# Binding a greasy helical patch bordered by positive charge

How can a small protein grip a surface that is mostly nonpolar but bordered by charge? That is the problem posed by the DUF374 domain-containing protein from Eubacteriales, the target here. Its site combines helix residues such as Phe104, Leu105, Leu136, Phe138 and Tyr139 with loop residues such as Val95, Pro96 and Pro133. Positive side chains, among them Arg102, Arg106 and Lys134, lie close by. A binder must cover the greasy part and still satisfy the polar groups around it.

The binder is a nanobody, which reaches its target mainly through three loops, CDR1, CDR2 and CDR3. Numbering runs sequentially along each chain and follows no antibody scheme. Every structure and every outcome below is computed; nothing has been measured.

Target sequence: MENMAKACLCRLYYGYLRLLEKTVRLEVEMPDIWTKDMPDRGAVIGFWHEDSFLMNLLLRRLSEGRDIAVIVTSDGRGDYIENMIKRCNGKAIRVPDGCRSRDFLRNLIEEAGCPGKTLAAAMDGPLGPRRVPKTLGFYLAEKGKKNFIEVQAGYSRAVCLNWRWDHYRIPLPFTSIKISLKDCGITGDRNAVLPG

Starting binder sequence: EVQLVESGGGLVQPGGSLRLSCAASGRTFSIQLVGWFRQAPGQEREFVALIFSIGGLTDYSDSAKGRFTISRDNAKNTVYLQMNSLKPEDTGVYFCAAVTTGYLRYDYWGQGTQVTVSS

In silico complex, binder last:
């Protein structure tokens, strides 16, 4: 019964994503490094948790011809998110919850170093505070020698769930969405301009 | 502000074991990771191990992997470094350090605890 309810919610969620794909005007401003080098180099993408819904739309667009994995918690929210990522032709990497693997971070660092591999994570997740970035994404970008790409999003119309810690944003059909992929440079370089 | 205090250092014979402790106080909720570093006389400080607050993820230097284990007790705000199979080259002052911002910069350091491995 619980698995049927989750499956139904996933189908409704996916249906809404399909509706948005057909009805929203999505304008994506990409840096040169993304368009010229991305298939060969990969990146680390940081997004704010408030834009997690939008990232499913972006993931479907970006995953064509790219190897993209999203870092997700291992709790029950992570199960739901992983299912959604898979429906968007992405891959989830689950962070162990409370029980650590001795080699998990080293393996994740090796993935970050793979040419063409892109990792994505909510910068202020999983529990905030809102708009306070966490170190893991920057660590992986530095170790993988990859550019850190910040996702900045603007919505002409969205439902904002302001009662949530993250002020979660859900676009409405037929809205205009402007996404800027800001190249922050390689973390650890003197010229890097990091979020936060 | 975060304060870090190391303990557990001492003199031990080769092959022995020590457990170092790093007790954190102050704004401990802001800690994103804790690292252990060591410094031998006349040498630069070198990385030993780290543990992230998220997921308890750990990483080790090549010299520490397989012999040292970093762990965390959240209830006590304390990070431990279990050092087994100690060698004379492990001798030095051991420091713990914390990252509290999103950037990979160790903002807070302890005073250090001496570890001496000698026959």
């Amino acid at each position: 019964m619980e698995n049927m309810a989750k499956a139904c919610l996933c189908r409704l969620y996916y249906g809404y994503l399909r509706l948005l794909e057909k009805t929203v005007r999505l304008e994506v401003e990409m840096p040169d490094i993304w368009t010229k080098d991305m298939p060969d180099r990969g990146a680390v993408i940081g997004f704010w948790h408030e834009d997690s819904f939008l990232m499913n739309l972006l993931l479907r667009r970006l995953s064509e011809g790219r190897d993209i994995a999203v870092i997700v918690t291992s709790d029950g929210r992570g199960d739901y998110i992983e299912n959604m990522i898979k429906r968007c032709n992405g891959k989830a990497i689950r962070v162990p919850d409370g029980c650590r693997s001795r080699d998990f971070l080293r393996n994740l660092i090796e993935e970050a170093g793979c040419p063409g591999k892109t990792l994505a994570a909510a910068m202020d997740g999983p529990l905030g505070p809102r708009r306070v970035p966490k170190t893991l994404g920057f660590y992986l970008a530095e170790k993988g020698k990859k550019n850190f790409i910040e996702v900045q999003a603007g919505y002409s119309r969205a439902v904002c769930l302001n009662w949530r810690w993250d002020h979660y944003r859900i676009p409405l059909p037929f809205t205009s969405i402007k996404i800027s992929l800001k190249d922050c440079g390689i973390t650890g370089d003197r010229n890097a301009v990091l979020p936060g | 502000e975060v304060q870090l205090v190391e303990s557990g250092g001492g003199l031990v014979q080769p092959g022995g074991s020590l457990r170092l402790s790093c007790a954190a106080s102050g704004r401990t909720f802001s800690i994103q990771l804790v690292g252990w570093f060591r410094q031998a006389p006349g040498q630069e400080r070198e990385f030993v191990a780290l543990i992230f607050s998220i997921g308890g993820l750990t990483d080790y230097s090549d010299s520490a992997k397989g012999r040292f284990t970093i762990s965390r007790d959240n209830a006590k705000n304390t990070v431990y470094l279990q050092m087994n199979s100690l060698k004379p080259e492990d001798t030095g002052v051991y420091f713990c350090a914390a990252v509290t911002t999103g950037y990979l910069r160790y903002d807070y350091w302890g005073q250090g605890t001496q570890v001496t491995v000698s026959s």

Each trial applies its mutations to the template, meaning the best design so far. The starting binder is the first template.

## Trial 1: p.Tyr103Ser/p.Leu104Arg

In the template's CDR3, Tyr103 packs against target Leu194 and Leu104 against target Tyr139. What happens when they become Ser and Arg?

The modelled interaction gets much weaker, and the template stays. Neither new side chain settles into a reliable position, so both old contacts lose their support. One likely reason is that Arg104 brings charge to a spot where Leu made a nonpolar contact.

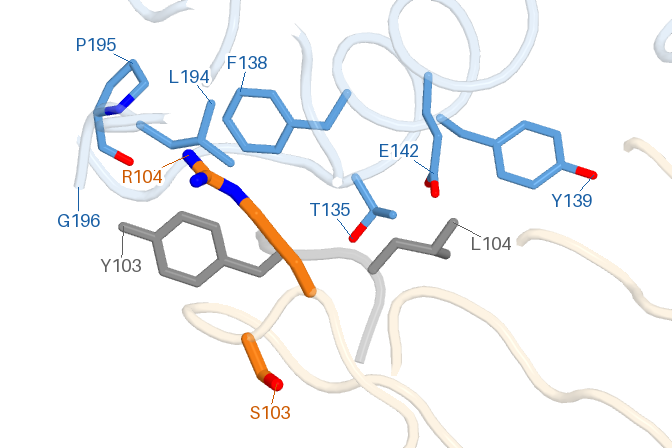
Close-up of p.Tyr103Ser/p.Leu104Arg laid onto the earlier pose, with the old side chains gray, the new ones orange and target residues including Phe138, Tyr139 and Leu194 blue. In every panel, a dashed line is a polar contact in that particular model; the text goes by what most predictions agree on, which may be fewer bonds.

## Trial 2: p.Leu57Val/p.Val99Ser

Leu57, in CDR2, nestles among target residues Val95, Pro96, Phe104, Leu105 and Leu136. Val99, in CDR3, only grazes target Thr135. Can Val and Ser take their places?

This pair is predicted to bind far more weakly, so the template is unchanged. The model gives no dependable placement for either residue. Val57 is still nonpolar but smaller, and perhaps fills the greasy pocket less well; the trial cannot separate its effect from that of Ser99.

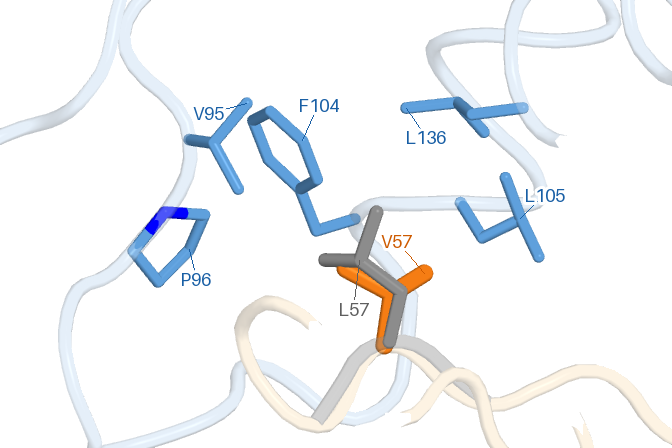
Close-up of p.Leu57Val laid onto the earlier pose, near target residues Val95, Pro96, Phe104, Leu105 and Leu136.

## Trial 3: p.Gln32Asn/p.Asp59Glu

Both mutations keep the chemical group and change only the side chain's length. Gln32 (CDR1) hydrogen-bonds to the backbone of target Pro133 and Thr135 and packs on Lys134 and Thr135. Asp59 (CDR2) forms a salt bridge with target Arg106 and a hydrogen bond to Tyr139. Is the right group enough?

Not in this pairing: a large predicted loss of binding follows, and the template is kept. The interface is no longer modelled with confidence. The extra length of Glu59 may disturb a closely fitted pair of polar contacts, though Asn32 could share the blame.

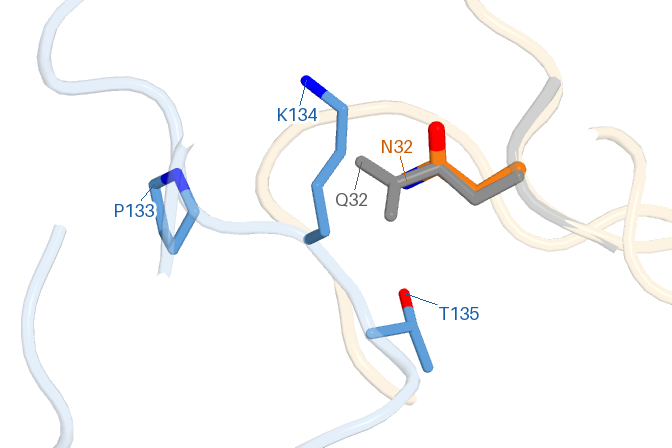
Close-up of p.Gln32Asn laid onto the earlier pose, near target residues Pro133, Lys134 and Thr135.

## Trial 4: p.Gly55Arg/p.Leu104Phe

Gly55, in CDR2, lightly touches target Val95 and Pro96, while Leu104 packs on Tyr139. What do a long, charged Arg and an aromatic Phe do here?

The modelled interaction becomes far weaker, leaving the template as it was. No trustworthy contacts remain at either position. Arg55 may be a poor neighbor for Val95 and Pro96, being large and charged where Gly was tiny, but Phe104 changes at the same time.

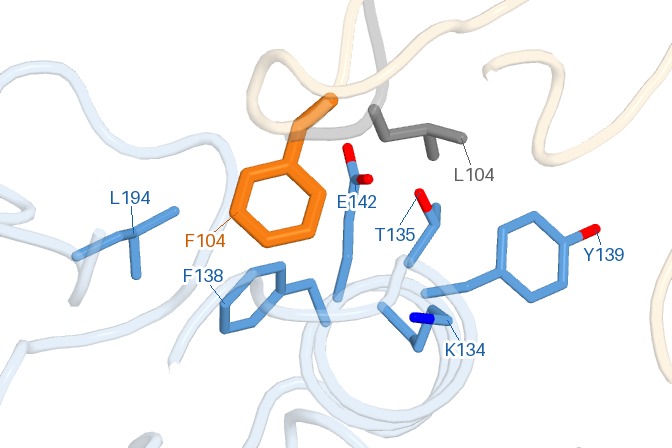
Close-up of p.Leu104Phe laid onto the earlier pose, near target residues including Thr135, Phe138, Tyr139 and Leu194.

## Trial 5: p.Tyr103Thr/p.Leu104Tyr

Here the aromatic ring leaves position 103, where it packs on target Leu194, and a new one arrives at 104, where Leu packs on target Tyr139. Does the swap preserve the CDR3 grip?

It is predicted to bind much more weakly, and the template carries on. Neither contact can be placed with confidence in the new model. Tyr104 is bulkier and more polar than Leu, which may suit this spot less well.

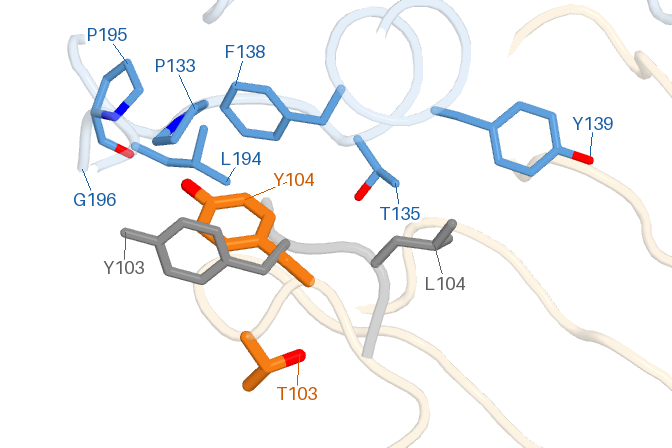
Close-up of p.Tyr103Thr/p.Leu104Tyr laid onto the earlier pose, near target residues including Pro133, Phe138, Tyr139 and Leu194.

## Trial 6: p.Phe52Ser/p.Gly102Leu

Phe52, in CDR2, packs on target Leu105, Thr135, Leu136 and Tyr139. Gly102, in CDR3, offers a backbone hydrogen bond to target Thr135. What if the first turns small and polar and the second large and greasy?

The pair is predicted to bind more weakly, so it is not carried forward. The model loses its certainty about both positions. Ser52 is probably too small and polar to replace Phe over a largely nonpolar surface; what Leu102 contributes stays unknown.

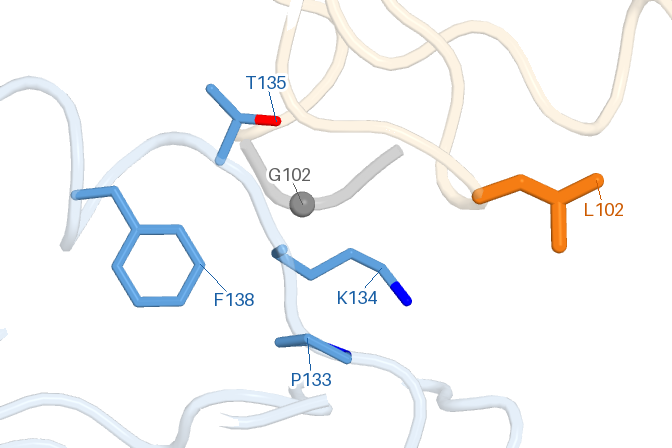
Close-up of p.Gly102Leu laid onto the earlier pose, near target residues Pro133, Lys134, Thr135 and Phe138.

## Trial 7: p.Gly56Glu/p.Leu104Tyr

Gly56, in CDR2, has no steady contact with the target, and Leu104 packs on Tyr139. Does a negative charge at 56 help when Tyr sits at 104?

The modelled interaction gets weaker, and the template remains in place. No reliable new contact appears for Glu56 or Tyr104. As in trial 5, the bulk and polarity of Tyr104 may count against it, but neither trial tests that mutation alone.

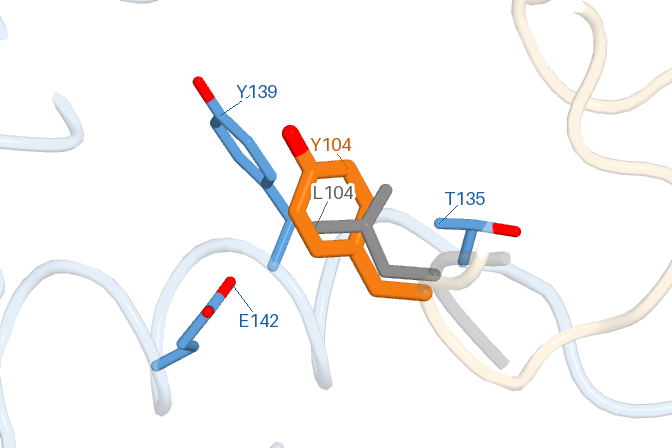
Close-up of p.Leu104Tyr, near target residues Thr135, Tyr139 and Glu142.

## Trial 8: p.Gln32Asp/p.Gly102Gln

Position 32 now exchanges its neutral amide for a negative charge, beside target Lys134 and Thr135. Position 102 gains a long polar side chain in place of Gly. What follows?

This pair is predicted to bind more tightly and becomes the new template. Asp32 still packs on Lys134 and Thr135 and hydrogen-bonds to Thr135, including its backbone, though the bond to Pro133 is gone. Gln102 packs on Pro133 and Phe138 but gives up its backbone bond to Thr135. The binder shifts, and Tyr103 leaves Leu194. Asp's negative charge plausibly suits the neighboring Lys134.

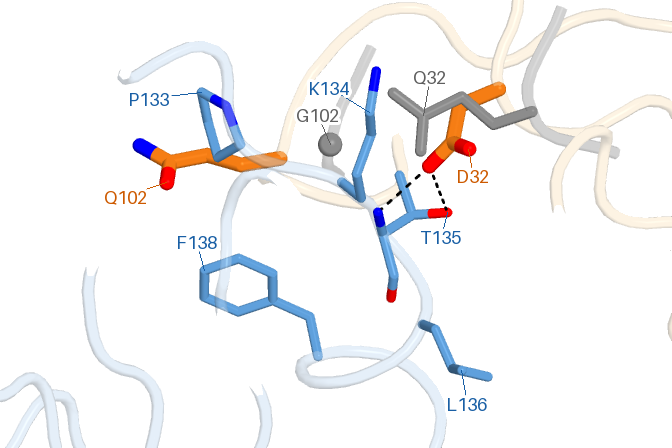
Close-up of p.Gln32Asp/p.Gly102Gln, near target residues Pro133, Lys134, Thr135, Leu136 and Phe138.

## Trial 9: p.Thr58Leu/p.Asp32Leu

Thr58, in CDR2, hydrogen-bonds to the backbone of target Arg102, and Asp32 holds the contacts just described. Can two greasy Leu side chains do better?

The modelled interaction gets weaker, so the template keeps Asp32 and Thr58. The binder adopts a different pose, in which Leu32 packs on target Val28 and Leu58 finds no steady partner. Leu cannot replace the side-chain hydrogen bonds at either position, a likely part of the loss.

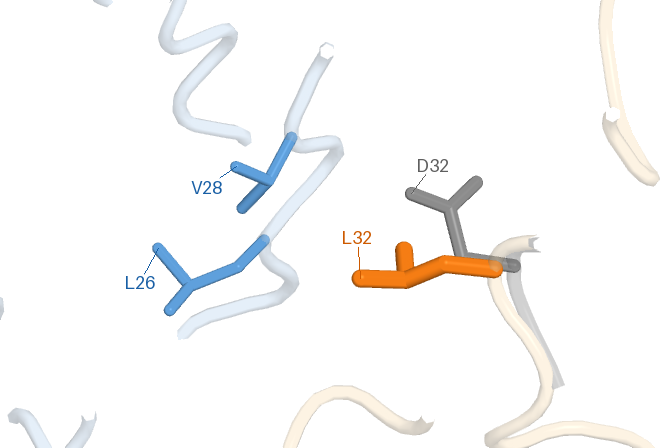
Close-up of p.Asp32Leu, with the old binder laid onto the new pose, near target residues Leu26 and Val28.

## Trial 10: p.Leu33Val/p.Leu57Lys

In the current template, Leu33 (CDR1) merely brushes target Thr135, while Leu57 packs on Phe104, Leu105 and Leu136. What does a positive charge at 57 do, alongside a slight trim at 33?

A large predicted weakening results, and the template is retained. Neither residue is placed convincingly. The charge of Lys57 probably fits badly among three nonpolar target side chains.

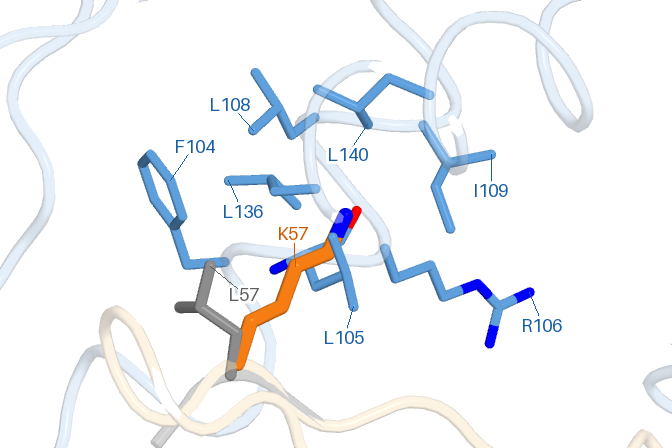
Close-up of p.Leu57Lys laid onto the earlier pose, near target residues including Phe104, Leu105, Arg106 and Leu136.

## Trial 11: p.Thr101Asp/p.Leu104Phe

Thr101, in CDR3, scarcely meets target Thr135. Leu104 now packs on Thr135, Phe138, Tyr139 and Val193, with a backbone-to-backbone hydrogen bond to Val193. How do Asp and Phe compare?

Predicted binding is about the same, so the template does not change. Asp101 packs on Val132, and Phe104 reaches Pro133, Thr135 and Phe138. Against that, Phe104 gives up Tyr139 and Val193, and Gln102 loses Pro133 and Phe138. Gains and losses may roughly cancel.

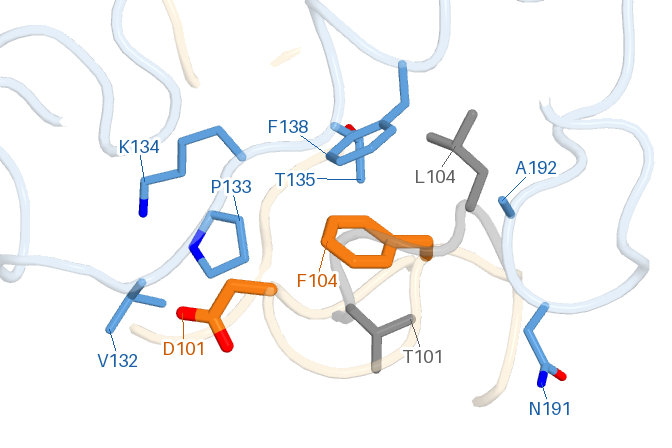
Close-up of p.Thr101Asp/p.Leu104Phe, near target residues including Val132, Pro133, Thr135 and Phe138.

## Trial 12: p.Leu50Pro/p.Tyr103Pro

Leu50, in CDR2, packs on target Tyr139, and Tyr103 currently has no steady contact. What do two compact, rigid Pro residues bring?

The modelled interaction gets stronger, and both mutations enter the template. Pro50 keeps its contact with Tyr139. Pro103 packs on Pro133 and Phe138, displacing Gln102 from both, while Asp59 gains Leu105 and Ile109. Pro103 offers a small nonpolar surface that plausibly suits its new neighbors, although Pro50 arrived with it.

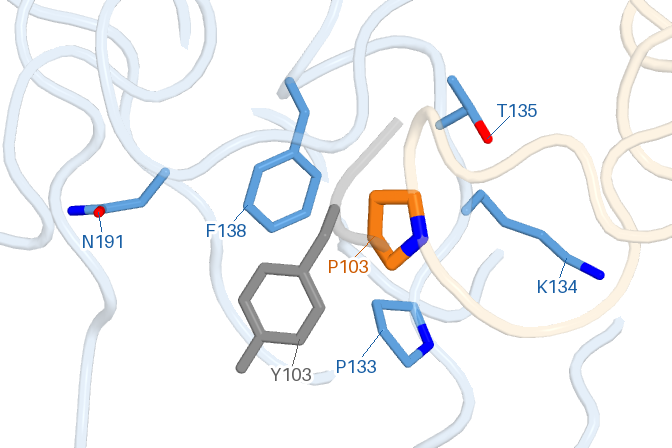
Close-up of p.Tyr103Pro, near target residues including Pro133, Lys134, Thr135 and Phe138.

## Trial 13: p.Phe52Leu/p.Pro103Arg

Phe52 still covers target Leu105, Thr135, Leu136 and Tyr139, and Pro103 sits on Pro133 and Phe138. Can a smaller greasy residue and a long charged one stand in?

They are predicted to bind far more weakly, and the template is untouched. The model offers no dependable arrangement for either. Arg103 puts charge where Pro made nonpolar contacts, a plausible handicap, but Leu52 may matter as well.

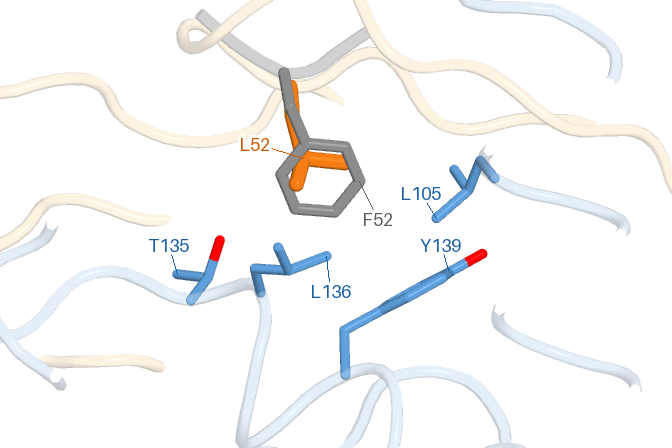
Close-up of p.Phe52Leu, near target residues Leu105, Thr135, Leu136 and Tyr139.

## Trial 14: p.Thr101Met/p.Pro103Tyr

This trial restores the original Tyr at 103, in place of the Pro that packs on Pro133 and Phe138, and puts Met at 101, where Thr just grazes Pro133. Does the larger pair cover more of the target?

The modelled interaction gets weaker, so Thr101 and Pro103 stay. Met101 finds no steady contact, and Tyr103 only skims Gly188, Asp189, Val193 and Leu194. Pro50 loses Tyr139 and Asp59 loses Ile109, while Asp59 packs on Arg106 and binder Arg105 on target Arg190. Tyr may simply be too bulky to sit where Pro did.

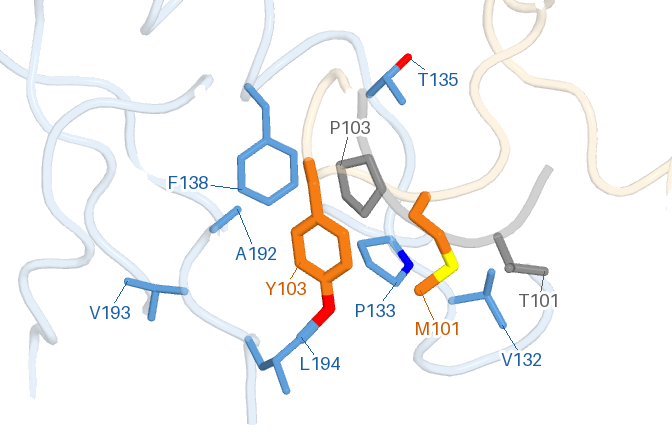
Close-up of p.Thr101Met/p.Pro103Tyr, near target residues including Pro133, Phe138, Val193 and Leu194.

## Trial 15: p.Phe29Ser/p.Ser53Ala

Neither Phe29 (CDR1) nor Ser53 (CDR2) steadily touches the target. Can changing them matter?

The new version is predicted to bind more tightly and becomes the template. Ser29 and Ala53 still make no steady contact. Elsewhere, Thr101 now packs on Val132, and the backbone of Leu104 hydrogen-bonds to Thr135. These gains accompany the improvement, but the contacts do not show how the two mutations would cause them.

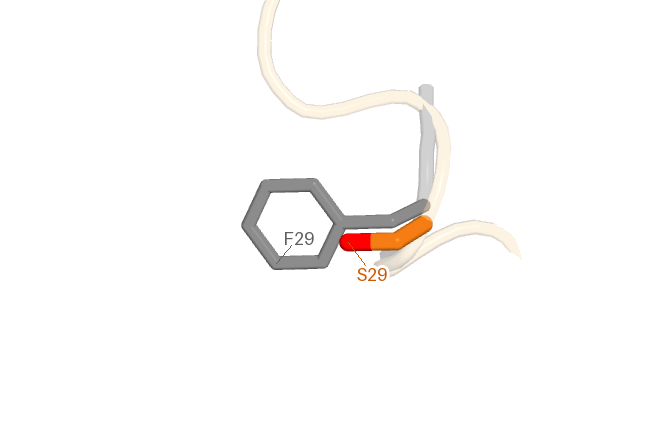
Close-up of p.Phe29Ser, where no target residue is close enough to be drawn.

## Trial 16: p.Leu57Phe/p.Leu104Trp

Leu57 packs on target Val95, Pro96, Phe104, Leu105 and Leu136; Leu104 packs on Thr135, Phe138 and Tyr139. Do larger aromatic rings fill these places better?

The pair is predicted to bind more weakly, so both Leu residues remain. Phe57 loses Val95 and Pro96, and Trp104 loses Phe138 while keeping its backbone bond to Thr135. Ile54 gains Lys134, but Thr101 drops Val132. The extra bulk may fit these sites less snugly.

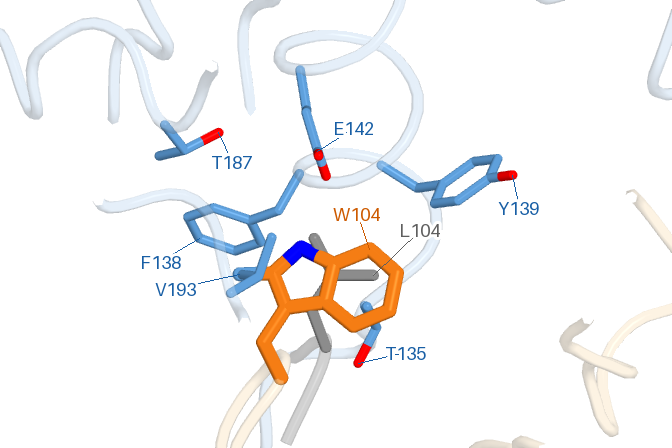
Close-up of p.Leu57Phe/p.Leu104Trp at position 104, near target residues including Thr135, Phe138, Tyr139 and Val193.

## The best design

The template from trial 15 is the overall best, and it is predicted to bind far more tightly than the starting binder. It carries p.Phe29Ser/p.Gln32Asp/p.Leu50Pro/p.Ser53Ala/p.Gly102Gln/p.Tyr103Pro.

Final binder sequence: EVQLVESGGGLVQPGGSLRLSCAASGRTSSIDLVGWFRQAPGQEREFVAPIFAIGGLTDYSDSAKGRFTISRDNAKNTVYLQMNSLKPEDTGVYFCAAVTTQPLRYDYWGQGTQVTVSS

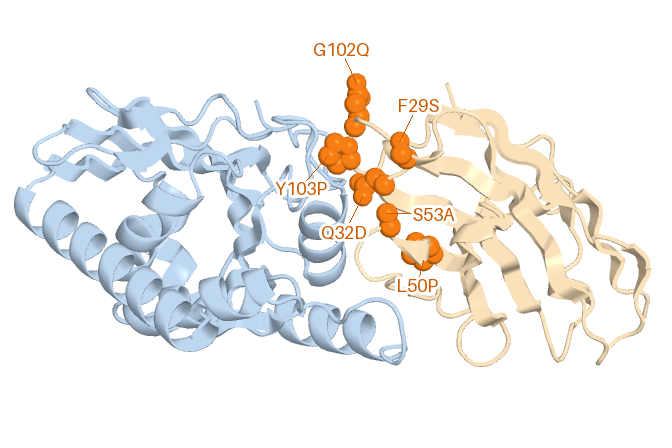
The whole final complex, with the target pale blue, the binder pale orange and the side chains that differ from the start shown as orange spheres.

## What this target wants from a binder

The predictions favor a nonpolar core with a few well-placed polar contacts. In CDR2, Leu57 belongs in the pocket formed by Val95, Pro96, Phe104, Leu105 and Leu136: trials with Val, Lys or Phe there all fare worse, each alongside a second mutation. Phe52 covers Leu105, Leu136 and Tyr139, and neither Ser nor Leu replaces it successfully in the pairs tried.

In CDR3, Leu104 is the safest choice against Phe138 and Tyr139. Arg, Tyr and Trp appear only in weaker pairs, while Phe ranges from far weaker to about equal, depending on its partner and template. At 103, a compact nonpolar Pro does best beside Pro133 and Phe138.

Polar side chains earn their place at the edge. Asp32 suits Lys134 and Thr135 better than Asn or Leu do in the pairs tested, and Asp59 is worth keeping for its hydrogen bond to Tyr139.

What to avoid, then, is charge at positions 57, 103 and 104, and extra bulk where a compact residue already fits. Paired mutations leave some doubt over each of these lessons, and the benefit of trial 15 warns that residues away from the interface can matter for reasons the contacts do not reveal.